Side-chain swaps in a minibinder against a bacterial porin

The target is a porin from Gammaproteobacteria.

Target sequence: MQHTKITSLPGLVLMTGALASFNAMAEEAVNSEQDDGAKSVAKEEVVETKYGGSLSLGYQTNIYHPDDHRSKRALNWNARFSATEGKLTTFITTGAYRALEDRTGDFFTDTAIGLSYSSIGKFGETGNVGISGQLTVPTSETSRKQNLNTALRLALPISLKVSDVNLSVSPRLRKNFHSYKTAGGSSLSEWIYSISAGGSYSMGDFSISASVLGGNSISYQGTRRSSFTYAGSLSGSYRATDYLSLSLSASSSGVYTDAERGTLGNIDLFDSENATYVATATFSF

Starting minibinder: MAYFIEKLDDDVYREYYENGFQVLVIPKDGKVRYYLESPGGMSPASDDYDDIMLSLDVFIDNYESR

Here is the predicted structure of the unmutated complex.
Amino acid sequence: MQHTKITSLPGLVLMTGALASFNAMAEEAVNSEQDDGAKSVAKEEVVETKYGGSLSLGYQTNIYHPDDHRSKRALNWNARFSATEGKLTTFITTGAYRALEDRTGDFFTDTAIGLSYSSIGKFGETGNVGISGQLTVPTSETSRKQNLNTALRLALPISLKVSDVNLSVSPRLRKNFHSYKTAGGSSLSEWIYSISAGGSYSMGDFSISASVLGGNSISYQGTRRSSFTYAGSLSGSYRATDYLSLSLSASSSGVYTDAERGTLGNIDLFDSENATYVATATFSF
Amino acid sequence: MAYFIEKLDDDVYREYYENGFQVLVIPKDGKVRYYLESPGGMSPASDDYDDIMLSLDVFIDNYESR
């Protein structure tokens, strides 16, 4: 007898009062606060809240034949819901992952709830600096078992358009708040910091993008390894309809452990042996 | 900590984590090499287990905050 109340499911539905963007999109797409009539009353009682969201489903594979131990096939999904008023966006994201070539089951990610402000400053003709913050709800099994209470994450997305190329750089900093500083004999990370940078170019309904990521973490004991984590990605996408896009991406990642002799060491952003390919369908509303 | 370890071959193992991560352990040149499999397609490899586990934090943070 599982006496678990249905409070989590009805609570999730009731929680969608401000996050009811999916229901609104499914029933009406009634962002009519932006219609012609609203323009004449913009200064009075008009609250122009726009709801949005996306659901993506990804299929992941690498180059190894199914007979190779290194072969990997996986599915993932990610959902995002948002409400935007002016420059301020409130959002919630969550997702899950399933490995197809081994033990099955859905492994949920943590859930993030956050705020972003689209511009805190501009530079040049097209430069923009935004800011965002989010809190983590520990909905993943790992976070629950590690006794993660929450995390606070800040990001500073910087963007610039040069000709038809959109460039971006986003430094990020996250602080974890665990009940304990270790789990299973291993130190837990207190801080996670990273930077991403990328560029994209669009031609009609097609776009191509590339990005890099680098980062590290610091334990509650203050221990930081001399290594850092890196990744590179190349992606192409196609907007099939107004609400559906399809993409293919290739990525490679590694851990840099030696910065000897005036070089970047052995960073390999295009290591085909560790390359992963993802095909994604994203529904947006 | 892995909740299940599967032997795939002589000295080849896969560790399963409850959040769906996996670590493949393969012998190479008298040592072992670790391959991390994570959501979102980031699959680094290293000869140092602790380094690969620390990289997981960065990849998961990036994946969950997209």

All structures here, and all verdicts on whether a swap helps, hurts or preserves binding, are computed rather than measured.

Round 1 tries V12->Y + G20->L + Y35->Q, and for this variant we'd expect binding to be far weaker than the starting design's. Beforehand, the binder's V12 rests against the porin's H69, and its Y35 against the porin's R70. The variant cannot be placed reliably. Losing an aromatic ring beside arginine could matter, as could the added bulk at the other two strand positions. The starting design remains the current lead.

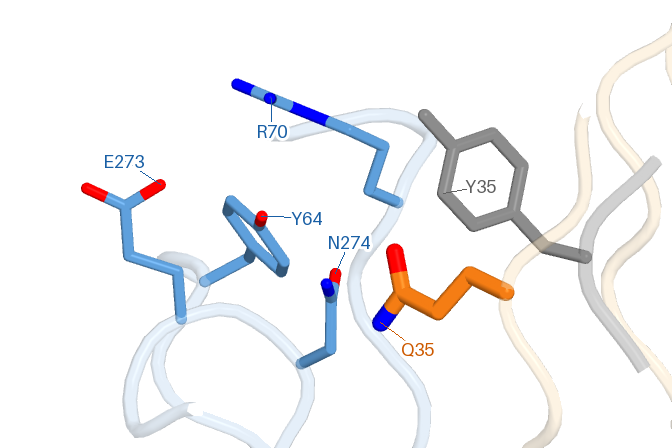
Y35->Q near the porin's Y64, R70 and N274, with the old side chain gray, the new one orange and target residues blue. In every panel, a dashed line is a polar contact in that particular model; the text follows the consensus of the predictions, so the two can differ.

Round 2 makes G20->Y + Q22->H + D61->S, which is predicted to bind far worse than the current lead. The binder's G20 and Q22 only graze the target, but D61, on the helix, forms salt bridges with the porin's R153 and R174. Serine cannot supply that charge, a plausible cost, although there is no dependable model of the new complex to check.

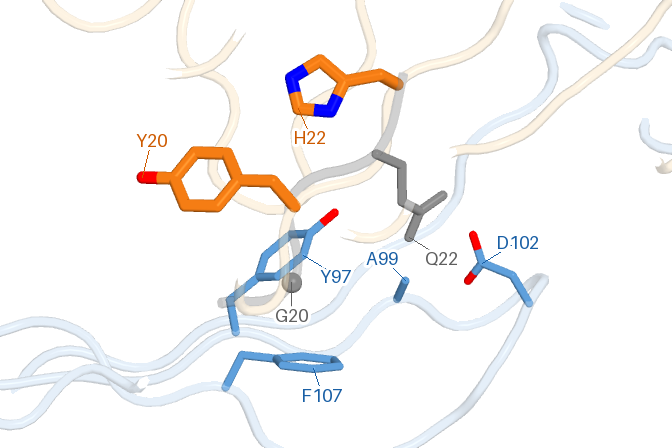
G20->Y + Q22->H overlaid on the earlier pose, near the porin's Y97, A99, D102 and F107.

In round 3, after E18->K + P44->Q + S55->F, predicted affinity holds about level. Binder position 18 loses its salt bridge to the porin's K145 but also escapes the like charge of the porin's E141. Q44 keeps contact with the target's G254, while F55 lies against the target's S253 and the binder's F59 loses some packing. These changes may cancel, and none is kept.

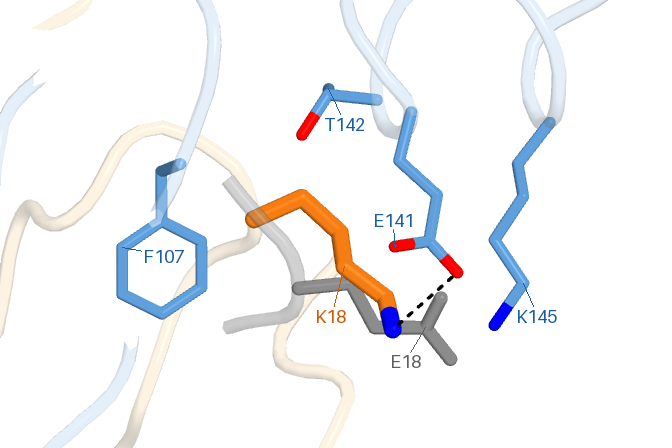
E18->K beside the porin's F107, E141, T142 and K145.

With F4->R + E37->Q + A45->S in round 4, the modelled association seems to hold. Binder position 4 loses contact with the porin's R103, Q37 still lies against the porin's K72 without the former salt bridge, and S45 stays peripheral. Neither lost interaction appears essential, and the current lead is unchanged.

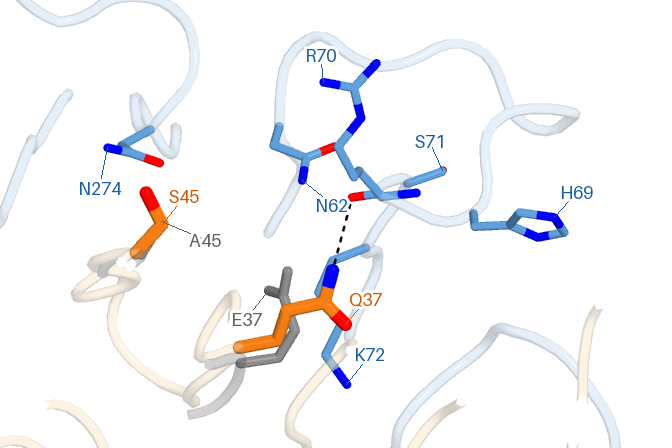
E37->Q + A45->S near the porin's R70, K72 and N274.

With G41->L + D50->W + D57->V in round 5, the computed affinity falls steeply, and the swaps are dropped. In the current lead, the backbone of loop residue G41 hydrogen-bonds to the porin's Q60, S251 and T276. On the helix, D57 hydrogen-bonds to the porin's S189, and D50 is at the margin. No trustworthy pose emerges for the variant. A loop held so close may lack room for leucine, though the helix swaps could share the blame.

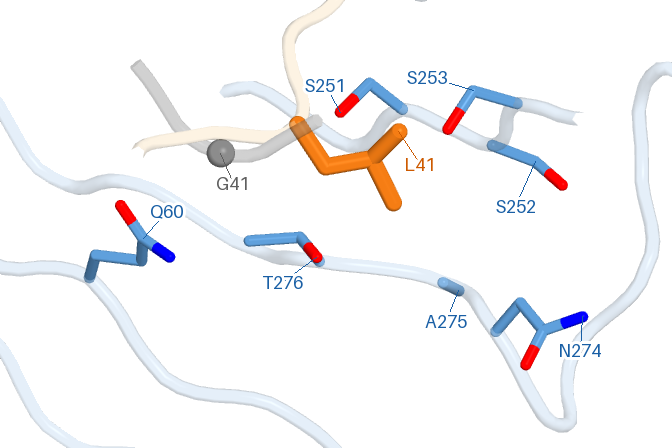
G41->L overlaid on the earlier pose, among the porin's Q60, S251, S253 and T276.

Round 6 makes the single swap N19->D, for which we'd expect stronger binding than the current lead's. The asparagine in this binder loop only brushes the porin's F107 and T142. Aspartate settles against the porin's S140, E141 and T142, hydrogen-bonding to the backbone of the latter two and to the T142 side chain. A carboxylate is well suited to backbone amides just ahead of a helix, which may outweigh the nearby charge of E141. This variant becomes the current lead.

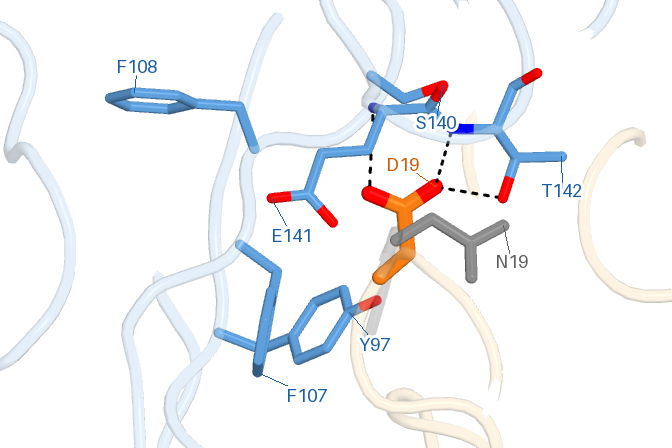
N19->D beside the porin's Y97, S140, E141 and T142.

Relative to that lead, round 7's E6->K + V32->T + M42->R is predicted to bind worse. The binder shifts, and position 42 leaves its light contact near the porin's A231 to sit against the porin's N274 and R70, bringing two arginines together. K6 reaches the target's D102, T32 stays clear of the interface, and the binder's E18 loses packing. Either the repulsion or the shift could be responsible, and the swaps are discarded.

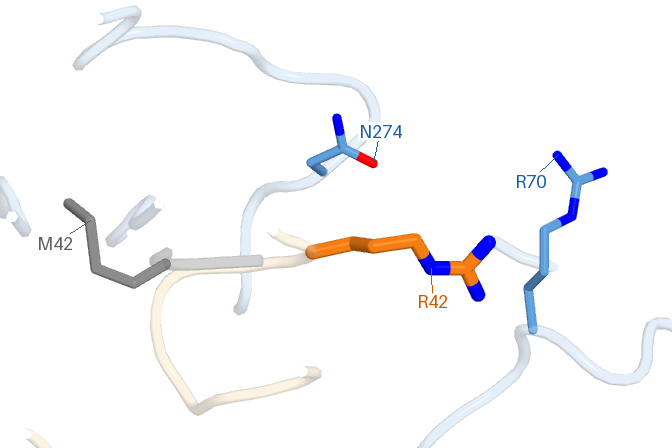
M42->R near the porin's R70 and N274, with the old binder overlaid on the new pose.

As a result of D19->N + P27->K + E37->Q in round 8, computed affinity decreases. Back as asparagine, binder residue 19 bonds only through its backbone and no longer nestles against the porin's S140 to T142. In a shifted pose, Q37 hydrogen-bonds to the backbone of the porin's R70, while K27 finds no lasting partner. Given round 6, undoing the aspartate is the likeliest cause, and D19 stays.

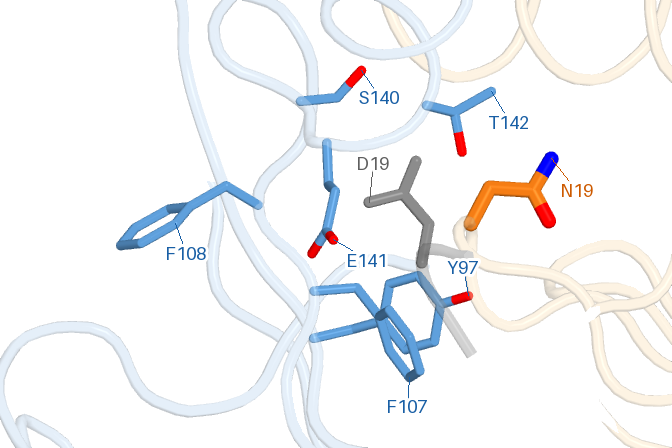
D19->N beside the porin's Y97, S140, E141 and T142.

With D9->P + F59->V + E64->D in round 9, the modelled association seems to deteriorate. The binder's F59 spreads across the porin's L213, T229, Y230 and S253, a surface valine scarcely reaches. The shorter D64 loses glutamate's packing and hydrogen bond at the porin's D110 yet stays near its negative charge. Proline makes no steady contact but could disturb the binder's first strand. Any of these may contribute, and none is kept.

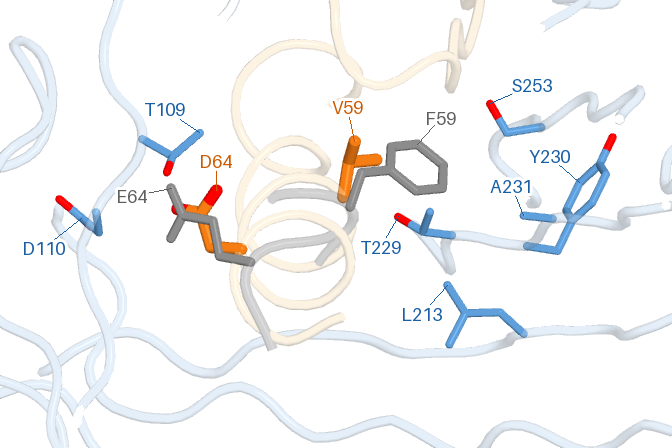
F59->V + E64->D with the porin's T109, D110, L213, T229 and Y230.

With E18->K + E37->Q + S43->N in round 10, predicted affinity rises. The pose shifts, and K18 trades glutamate's salt bridge to the porin's K145 for one to the porin's D110, adding a hydrogen bond to its S143. Q37 hydrogen-bonds to the target's K72 and R70 backbone. N43 keeps its backbone bond to the target's S253, and its longer amide side chain reaches the target's Q60 and T276. The first two swaps have appeared before without a gain, so the benefit may lie in N43 or in the combination. All three pass into the current lead.

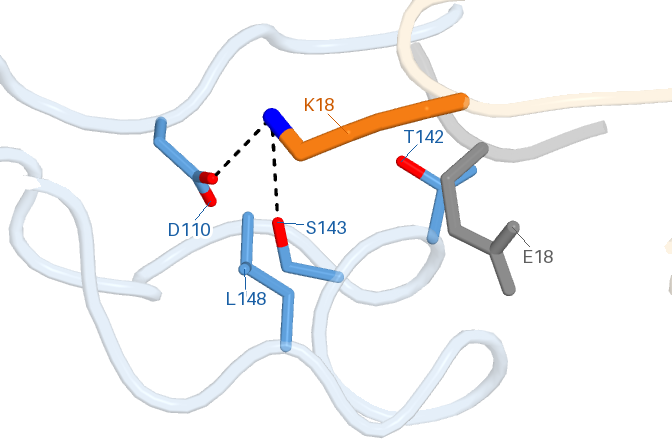
E18->K near the porin's D110, S143 and L148, with the old binder overlaid on the new pose.

Round 11 tries D9->R alone, and we'd expect far weaker binding than the current lead's. The binder's D9 merely skims the porin's H69, and the variant has no reliable placement, so the contacts do not explain a loss this large. D9 is retained.

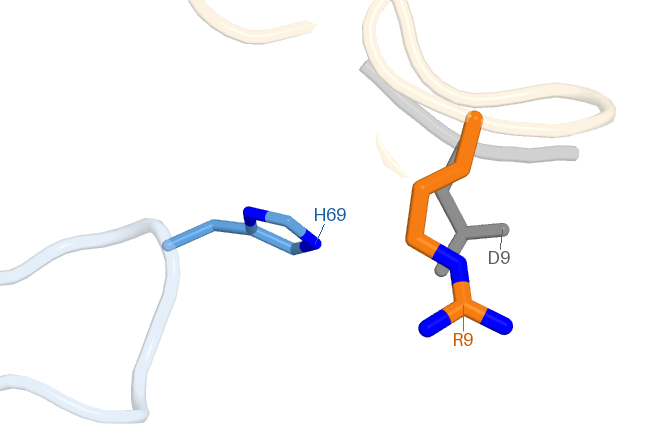
D9->R overlaid on the earlier pose, near the porin's H69.

Relative to the current lead, round 12's M42->R + D57->S + N62->A is predicted to bind better. Here R42 lies along the porin's L213 and A231 as methionine did, rather than beside R70 as in round 7. S57 keeps the hydrogen bond to the porin's S189 but gives up a salt bridge to its R225, which now pairs with the binder's D48 and D51. A62 loses a hydrogen bond to the porin's R172. The rearranged charge pairs may account for the gain, though no single swap can be credited. All three are carried forward.

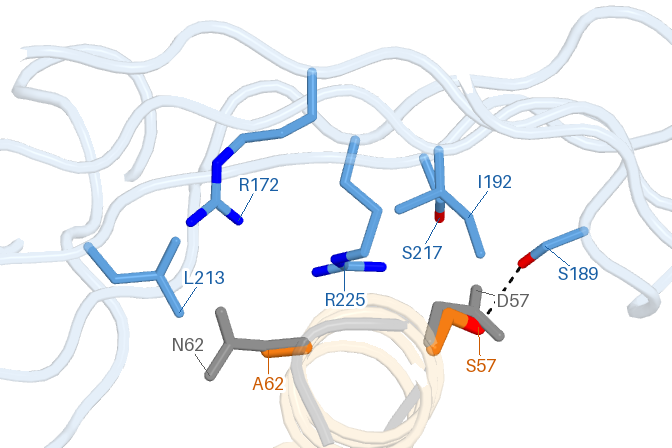
D57->S + N62->A among the porin's R172, S189, I192, L213 and R225.

As a result of E6->Y + L54->A + F59->W in round 13, modelled affinity decreases sharply. The binder's L54 fits against the porin's N216, S217, F228 and T229, and alanine abandons that patch. W59 keeps most of phenylalanine's contacts and adds a hydrogen bond to the target's T229, while Y6 meets the target's D102. The missing leucine is therefore the leading suspect, and the current lead stands.

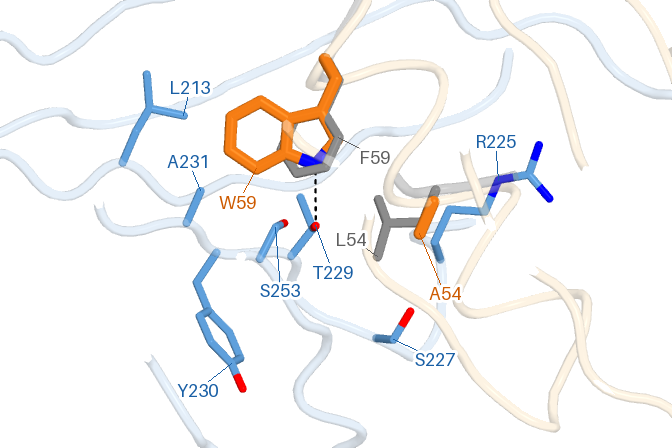
L54->A + F59->W near the porin's L213, R225, T229 and Y230.

With D50->L + V58->H + F59->I in round 14, the computed association seems to deteriorate badly. In the current lead, D50 pairs with the porin's R225, while V58 and F59 cover the porin's strands around G215 and T229. The variant docks differently, with L50 on the porin's L213 and T229, H58 on its L188, and I59 without a steady partner. The altered helix face probably no longer matches its original site, and the swaps are rejected.

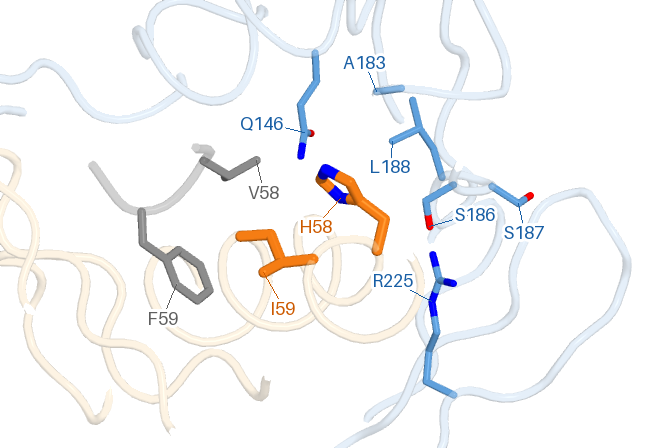
V58->H + F59->I near the porin's S187, L188 and R225, with the old binder overlaid on the new pose.

With K18->G + N43->A + P44->H in round 15, predicted affinity falls a long way. Glycine removes the salt bridge to the porin's D110, and alanine removes the side-chain hydrogen bonds to the porin's Q60 and T276. H44 still touches the target's G254 but lacks proline's rigidity. The loss fits the reading of round 10, though again the swaps cannot be separated.

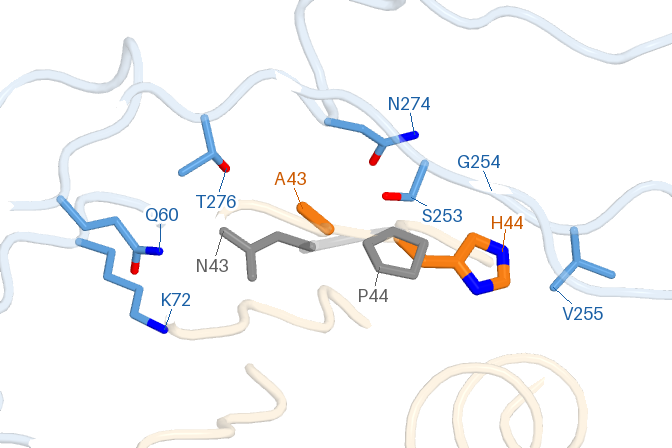
N43->A + P44->H among the porin's Q60, S253, G254 and T276.

The best design overall comes from round 12 and is predicted to bind far better than the start. It carries E18->K + N19->D + E37->Q + M42->R + S43->N + D57->S + N62->A.

Final sequence: MAYFIEKLDDDVYREYYKDGFQVLVIPKDGKVRYYLQSPGGRNPASDDYDDIMLSLSVFIDAYESR

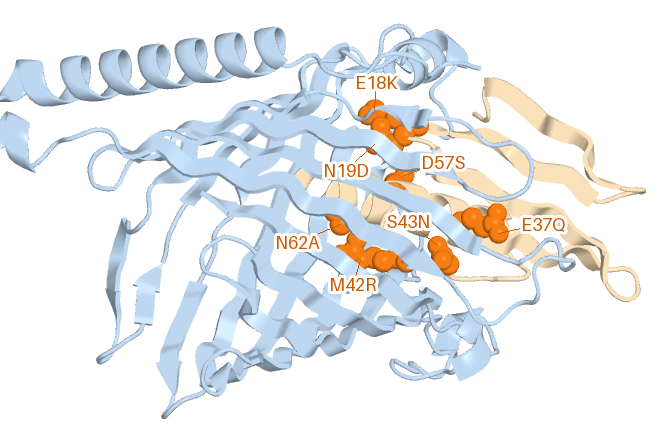
The final complex, with the porin pale blue, the binder pale orange and side chains that differ from the start as orange spheres.

On the binder's helix, the predictions favor hydrophobic L54, V58 and F59 against the porin's strands around T229. Acidic residues flank them, with D48, D50 and D51 facing the porin's R225, and D61 facing its R153 and R174. Elsewhere they favor aspartate at 19, the only gain traced to a single swap, lysine at 18 within reach of the porin's D110, and a close-fitting loop with glycine at 41 and asparagine at 43. Glutamine at 37, arginine at 42 and small residues at 57 and 62 are supported only in combination.

The predictions argue against arginine at binder position 9. More tentatively, since these swaps came in groups, they disfavor shrinking the hydrophobic helix residues, putting bulk on the glycines at 20 and 41, and stripping the polar side chains from 18, 43 or 61.